# Reading the interface of a minibinder for PhnG

The target is PhnG, a subunit of alpha-D-ribose 1-methylphosphonate 5-triphosphate synthase from an unclassified Halodesulfovibrio.

Target sequence: MNQIPIENRQHWMSVLARTPLADIQAAWGTVSDKPEYTFLRQPETGLVMIHARTNGSGSPFSMGEMTLTRCAVTINNTVGHAYIAGRDKHHAELAAVFDGLLQDPTHNALLTETVIAPLEQKLTEQQQIKAKQVASTRVDFFTMVRGED

Starting binder, 94 residues: GKIYIYIILPDDNEWDVRIFMDILKYILEQILEPFGYIKEIHVEREEVNDDEGDDGIVLEFEIDIDDDDDDEEFLEEILNEIIDELKENFPDFN

Backbone model:
């Protein structure tokens, strides 16, 4: 019936997908009563191609390609999903388990506080370090975008 | 100006398209925030004859870029920055 807002789910699924496996494994190690779960979909790696075009007409051109691993698990009648860049099946499995647990209102608050928020903070700190390393390029780019000022 | 990004799923093996689109859109919005915003998402199932022959789902993301002149060279520079961000956030991206 009423479920956790989809925006909240999109957010934690993104955090889980972007977090390095080592950090997710550490977070999993802190879960005291690990649930039983079954695979609705075994972890599976596929190739995803990315094309692009600009403005007008014409055929898309290849930007690149990447591997993507998906998994789905069933936990207490809830389905957890994960889509992870790369080939790491264990990452996809754990992310799917966390997604399933986070959809349960009785687990959501604790796991958000003890797992998702700390992982997100770590991701944000890593992005800030990267942004400083490329700051001059970004400033020039933003100046071009705002040149209409 | 506009940038269109197409995500081509190689196997039409029951990807949960709705969930995948939601996650990818959220991730792409975080990457693309400095450049613009995603306007539309279209889901098509088409045979991709000219692009290596994969059958599957094609997801189209339309990104509006706030620029004065629709400068193709500028839009290509934005694409290069997007590629760099994808490489930083997704280690198997090539």
């Amino acid at each position: 019936m009423n479920q956790i807002p989809i925006e909240n789910r999109q957010h934690w699924m993104s955090v889980l997908a972007r977090t390095p496996l080592a950090d997710i494994q550490a977070a999993w190690g802190t879960v005291s009563d690990k649930p039983e779960y079954t695979f609705l979909r075994q972890p599976e790696t596929g190739l995803v191609m990315i094309h692009a075009r600009t403005n007008g007409s014409g055929s898309p051109f290849s930007m690149g390609e990447m591997t993507l691993t998906r998994c789905a698990v069933t936990i207490n009648n809830t389905v957890g999903h994960a889509y992870i860049a790369g080939r790491d099946k264990h990452h996809a499995e754990l992310a799917a388990v966390f997604d399933g647990l986070l959809q349960d209102p009785t687990h959501n608050a604790l796991l958000t506080e003890t797992v998702i928020a700390p992982l997100e903070q770590k991701l944000t700190e890593q992005q800030q370090i990267k942004a400083k390393q490329v700051a001059s390029t970004r400033v020039d780019f933003f100046t071009m975008v705002r040149g209409e000022d | 100006g506009k940038i269109y990004i197409y995500i081509i799923l190689p196997d039409d093996n029951e990807w949960d398209v709705r969930i995948f689109m939601d996650i990818l859109k959220y991730i792409l919005e975080q990457i693309l925030e400095p450049f613009g915003y995603i306007k539309e998402i279209h889901v098509e199932r088409e045979e991709v004859n000219d692009d290596e022959g994969d059958d599957g789902i094609v997801l189209e993301f339309e990104i509006d870029i706030d620029d004065d002149d629709d400068d193709e060279e500028f839009l290509e520079e934005i694409l290069n920055e997007i590629i760099d961000e994808l490489k930083e956030n997704f280690p198997d991206f090539n």

The binder's first strand pairs with the target backbone from Met49 to Asn55. Its first helix lies against the target helix carrying Gln10 and Arg18, while its loops and second helix reach across the target's strands. All structures and outcomes here are computed predictions that no experiment has verified.

Each step makes two substitutions in the baseline, the best binder so far.

## The loops and neighbouring helices

Binder Asn13 has no steady contact, while Asp92 bonds to target Thr67 and Arg87. Would Asn13Trp with Asp92Lys be a gain or a loss for predicted binding?

Result: Neither one, so the baseline stays. Trp13 meets target Gly46, Leu68 and Arg70, but binder Trp15 loses the latter two, and Lys92 gives up the aspartate's bonds. These effects may cancel.

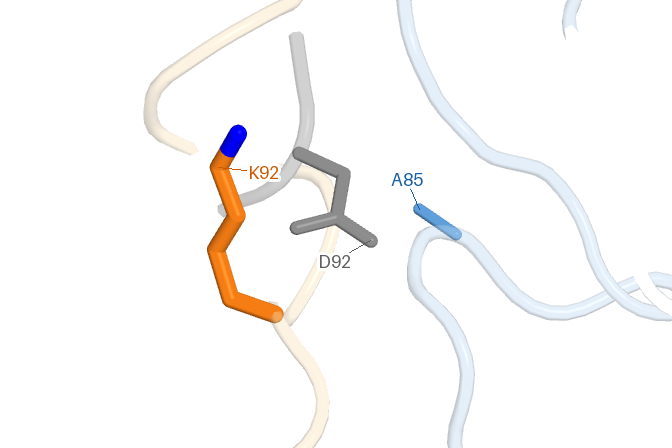
Asp92Lys near target Ala85, with the old side chain gray, the new one orange and target residues blue. Here and below, any dashes link polar atoms that lie close in one sampled model; the text goes by what most predictions agree on, which may be fewer bonds.

Binder Ile19 rests against target Met13, His81 and Tyr83; Asp92 forms a salt bridge with target Arg87. Does Ile19Asp with Asp92Asn impair modelled binding?

Result: Yes, it is impaired. Asp19 pairs with target Arg9, and Asn92 keeps the hydrogen bond to target Thr67. That probably cannot repay the lost hydrophobic packing and salt bridge.

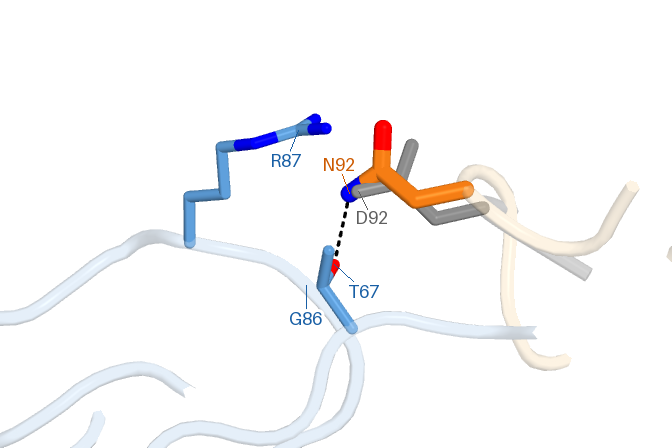
Asp92Asn beside target Thr67, Gly86 and Arg87.

Binder Ile5 grazes the target strand around His51, and Ile27 contacts target Arg18. Will the target be bound less tightly in the model after Ile5His and Ile27Gln?

Result: Yes, less tightly. Gln27 keeps its contact, but the binder shifts and loses backbone bonds to target Arg53 and Asn55. Polar replacements may disturb the core that positions its strand.

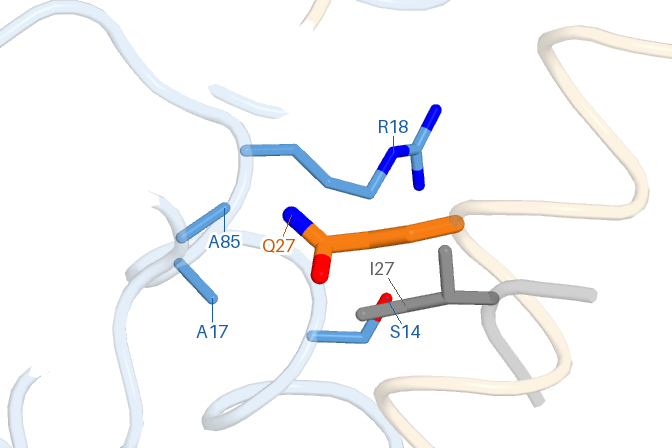
Ile27Gln with target Ser14, Ala17, Arg18 and Ala85.

Binder Glu72 hydrogen-bonds to target Thr54, and Leu79 touches target Ala52, Phe61 and Met63. Would Glu72Gln with Leu79Met be a predicted gain or loss?

Result: Neither. Gln72 keeps the bond and adds one to target Gly56, while Met79 trades target Met63 for Arg53 and Thr54. Both seem to do their predecessors' jobs, and neither is kept.

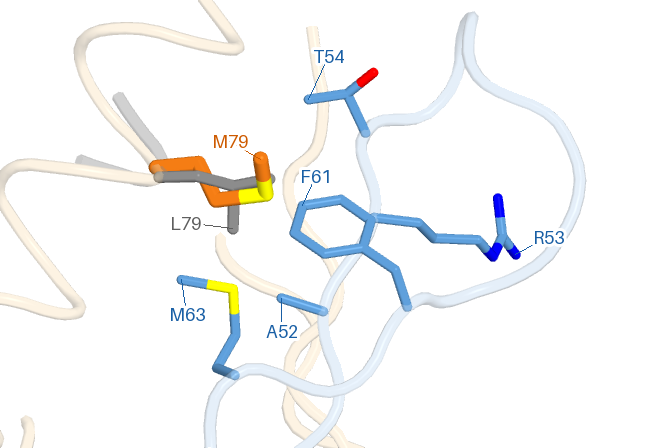
Leu79Met among target Ala52, Arg53, Thr54, Phe61 and Met63.

Binder Trp15 covers target Leu68, Arg70 and Tyr83, and Asp92 holds target Thr67 and Arg87. Does Trp15Ser with Asp92Gln impair computed binding?

Result: Yes, it does. Ser15 finds no steady partner, and Gln92 lies against target Gly86 without the former bonds. Losing either the broad ring or the charge could explain this.

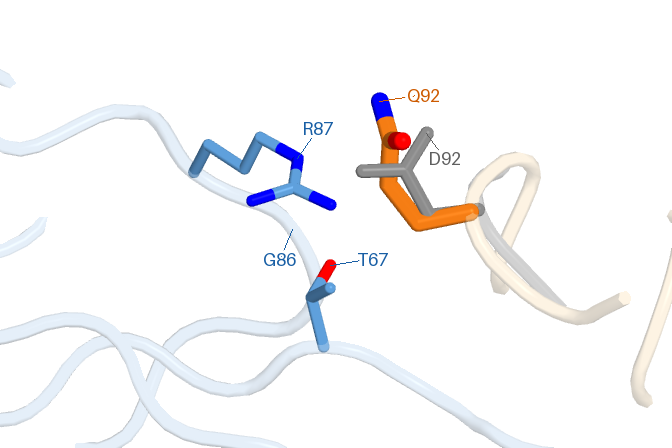
Asp92Gln near target Thr67, Gly86 and Arg87.

In the binder's second helix, Leu86 and Glu88 brush target Met63 and Lys130, respectively. Will predicted binding be less tight after Leu86Glu and Glu88Gln?

Result: Yes, less tight. Neither newcomer makes steady contact, and binder Glu85 and Asp92 lose their salt bridges. A charge replacing leucine may unsettle this end of the helix.

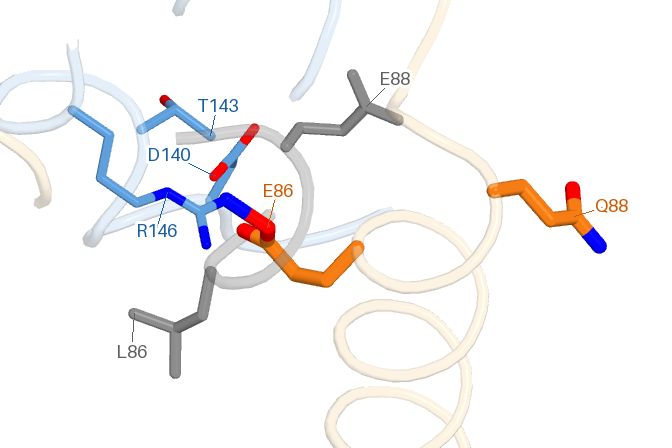
Leu86Glu and Glu88Gln with target Asp140, Thr143 and Arg146.

Binder Leu9 leans on target Val48, and Ile19 on target Met13, His81 and Tyr83. Would Leu9Ser with Ile19Leu help or hurt modelled binding?

Result: Neither, and the baseline stands. Ser9 skims target Leu47 and Val48, while Leu19 retains target Met13 and His81. Leucine apparently preserves enough of isoleucine's hydrophobic fit.

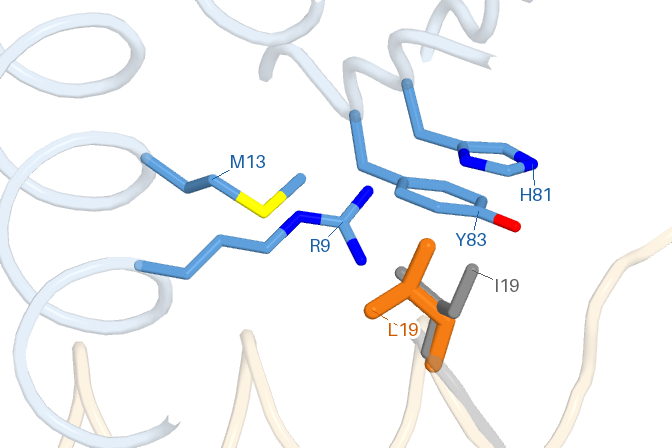
Ile19Leu among target Arg9, Met13, His81 and Tyr83.

Binder Asp66, in a loop, and Asn89, in the second helix, lack steady target contacts. Does Asp66Glu with Asn89His impair predicted binding?

Result: No; it is left intact, and the baseline is unchanged. Glu66 remains unengaged, and His89 reaches target Arg18, seemingly to little effect.

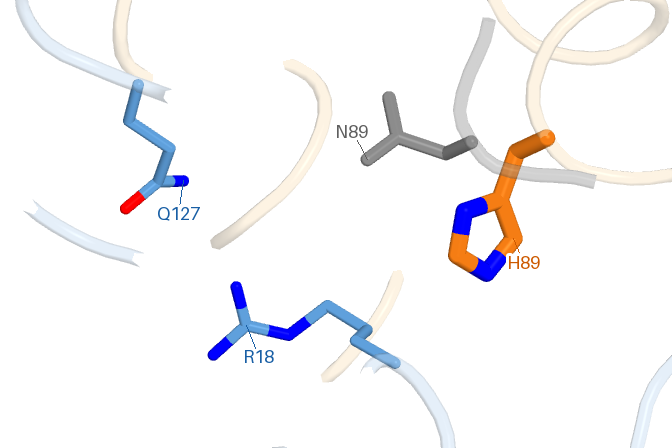
Asn89His near target Arg18 and Gln127.

## The paired strand

Binder Tyr4 lies across target Arg53 and Asn55, and Gln30, in the first helix, touches target Arg18. Will the model bind the target less tightly after Tyr4Asp and Gln30Asn?

Result: Yes, less tightly. Asp4 keeps the backbone pairing and forms a salt bridge with target Arg53; Asn30 leaves target Arg18, its backbone bonding to target Gln127. An added charge pair may be poor compensation for lost packing.

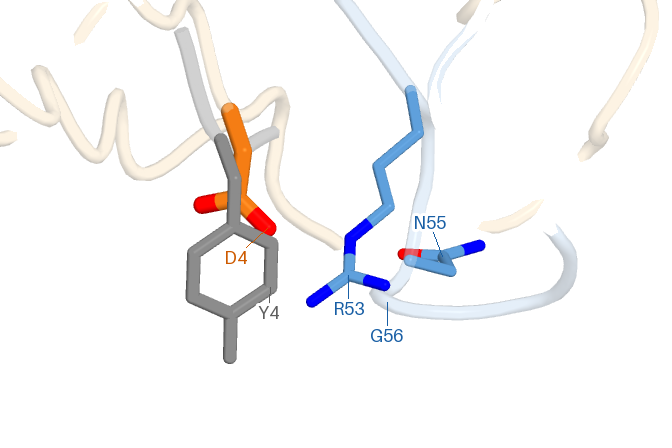
Tyr4Asp beside target Arg53, Asn55 and Gly56.

Binder Ile3 lightly contacts target Arg53 and Thr54, while Asn89 has no steady partner. Would Ile3Pro with Asn89Gln be a gain or a loss for computed binding?

Result: A large loss. Gln89 stays unengaged, Pro3 only grazes target Arg53, and binder Lys2 loses its bonds to target Asn55. Proline lacks an amide hydrogen and constrains the backbone, so it likely distorts the strand.

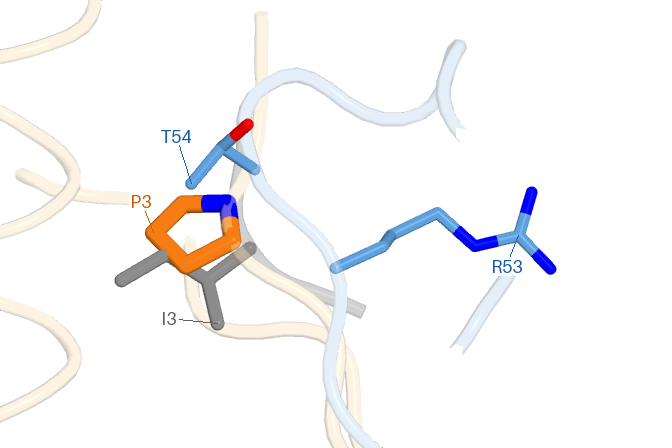
Ile3Pro beside target Arg53 and Thr54.

Binder Tyr4 covers target Arg53 and Asn55, and terminal Asn94 pairs with the backbone of target Glu65. Does Tyr4Val with Asn94His impair modelled binding?

Result: Yes, it is impaired. Both positions keep their backbone bonds, but Val4 misses target Asn55. Together with the aspartate step, this suggests that the tyrosine ring matters, though neither step isolates it.

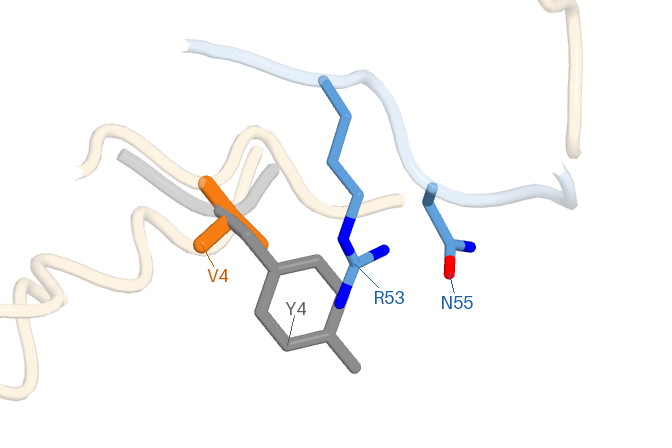
Tyr4Val with target Arg53 and Asn55.

Binder Ile3 skims target Arg53 and Thr54, and Ile83, in the second helix, meets target Met63. Will predicted binding loosen after Ile3Leu and Ile83Leu?

Result: No, it is about equally tight, and neither is kept. Leu3 settles against target Thr54, and Leu83 retains target Met63. Similar size and hydrophobicity probably suffice.

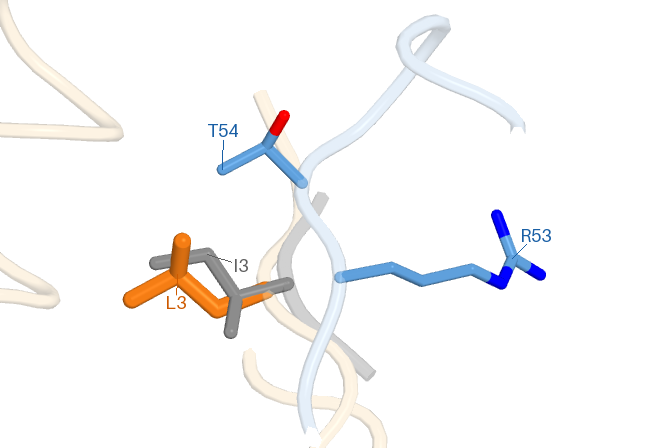
Ile3Leu near target Arg53 and Thr54.

Binder Ile7 brushes target Val48, Met49 and Ile50, while Asn89 makes no lasting contact. Would Ile7Met with Asn89Leu be a predicted gain or loss?

Result: Neither one. Met7 rests on target Ile50, and Leu89 just reaches target Arg18 and Ala85, perhaps too little to matter. The starting design remains the baseline.

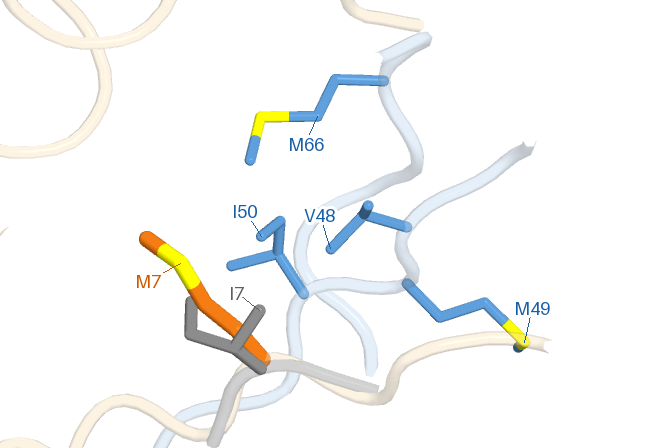
Ile7Met among target Val48, Met49, Ile50 and Met66.

## The target's strand surface and first helix

Neither Asn13 nor Asn89 of the binder steadily touches the target. Does Asn13Met with Asn89Tyr impair computed binding?

Result: No, it improves it, and both enter the baseline. Binder Met13 lies along target Glu44, Thr45, Gly46 and Arg70, while Tyr89 covers target Arg18 and Ala85. The larger side chains plausibly bury unused surface, but the credit cannot be divided.

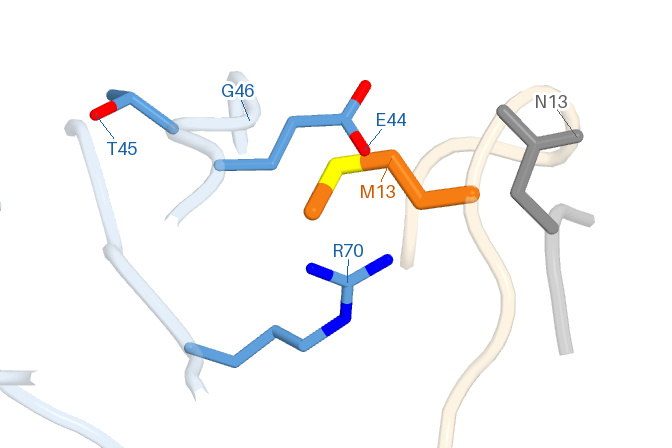
Asn13Met with target Glu44, Thr45, Gly46 and Arg70.

In this baseline, binder Ile19 touches target His81, and Pro34, in the first helix, nestles against target Gln127, Lys130, Ala131 and Val134. Will modelled binding be less tight after Ile19Asp and Pro34Glu?

Result: Yes, less tight. Asp19 bonds to target Arg9 and His81, but Glu34 only grazes target Ala131 and Arg138. Lost proline packing, or the cost of stripping water from aspartate, may outweigh the new bonds.

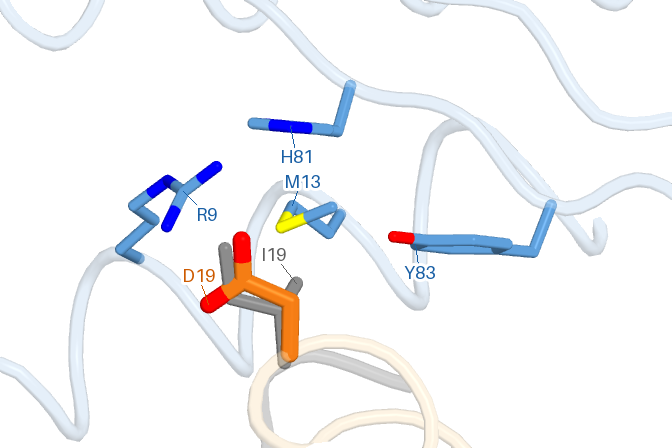
Ile19Asp among target Arg9, Met13, His81 and Tyr83.

Binder Asp22 contacts target Gln10, and Phe93, in the tail, sits among target Ile50, Met63, Gly64 and Met66. Would Asp22Tyr with Phe93Asn be a gain or a loss for predicted binding?

Result: A loss. Tyr22 keeps the same partner, while Asn93 moves to target Leu47, Thr67 and Arg87. Withdrawing a ring from a hydrophobic patch is the likelier cause.

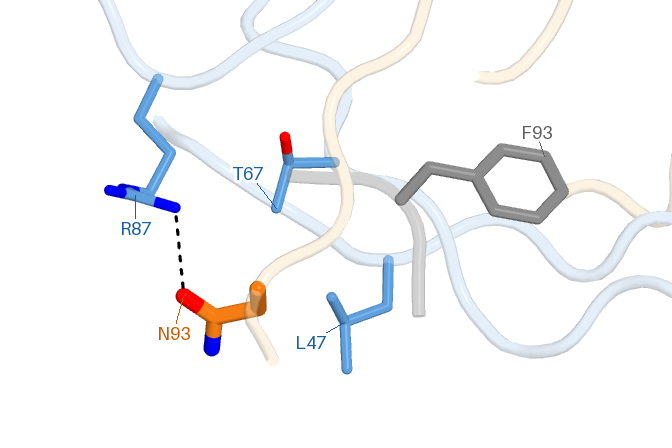
Phe93Asn near target Leu47, Thr67 and Arg87.

Binder Ile23 touches target Gln10, Met13 and Ser14; Phe74, in the second helix, meets target Phe141 and Phe142. Does Ile23Leu with Phe74Gln impair modelled binding?

Result: No, it improves it, and both are kept. Leu23 contacts target Met13, Ser14 and Tyr83, and binder Ile19 and Ile27 regain contacts with the target helix. Gln74 has no steady partner. Leucine may seat the first helix better, though either substitution could be responsible.

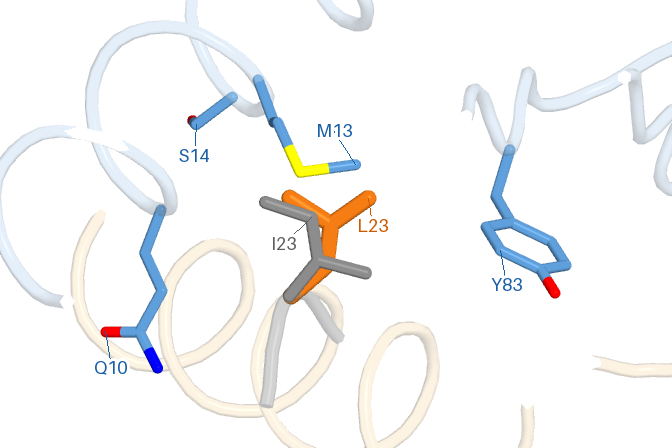
Ile23Leu among target Gln10, Met13, Ser14 and Tyr83.

## The whole interface

The best design carries Asn13Met, Ile23Leu, Phe74Gln and Asn89Tyr, and is predicted to bind far better than the start.

Final sequence: GKIYIYIILPDDMEWDVRIFMDLLKYILEQILEPFGYIKEIHVEREEVNDDEGDDGIVLEFEIDIDDDDDDEEQLEEILNEIIDELKEYFPDFN

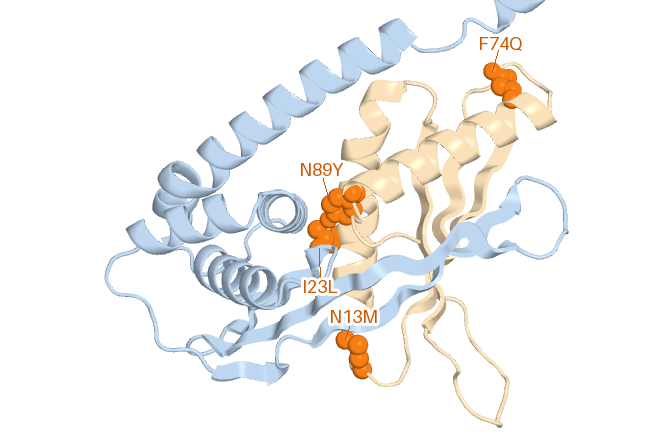
The final complex, with the target pale blue, the binder pale orange and the substituted side chains as orange spheres.

The predictions favor a regular binder strand whose positions 2, 4, 6 and 8 pair with target Asn55, Arg53, His51 and Met49, with tyrosine at 4. Around it, they favor aromatic binder residues at 15 and 93, aliphatic ones at 19 and 23, and methionine at 13 together with tyrosine at 89. Binder Pro34 and Asp92, the partner of target Arg87, appear worth keeping, whereas the ring at 74 is dispensable.

They disfavor proline at binder position 3 and polar replacements at 5, 15, 19, 27, 86 and 93, although paired substitutions leave each attribution an inference. Above all, they favor preserving backbone pairing and hydrophobic coverage over trading either for a new salt bridge.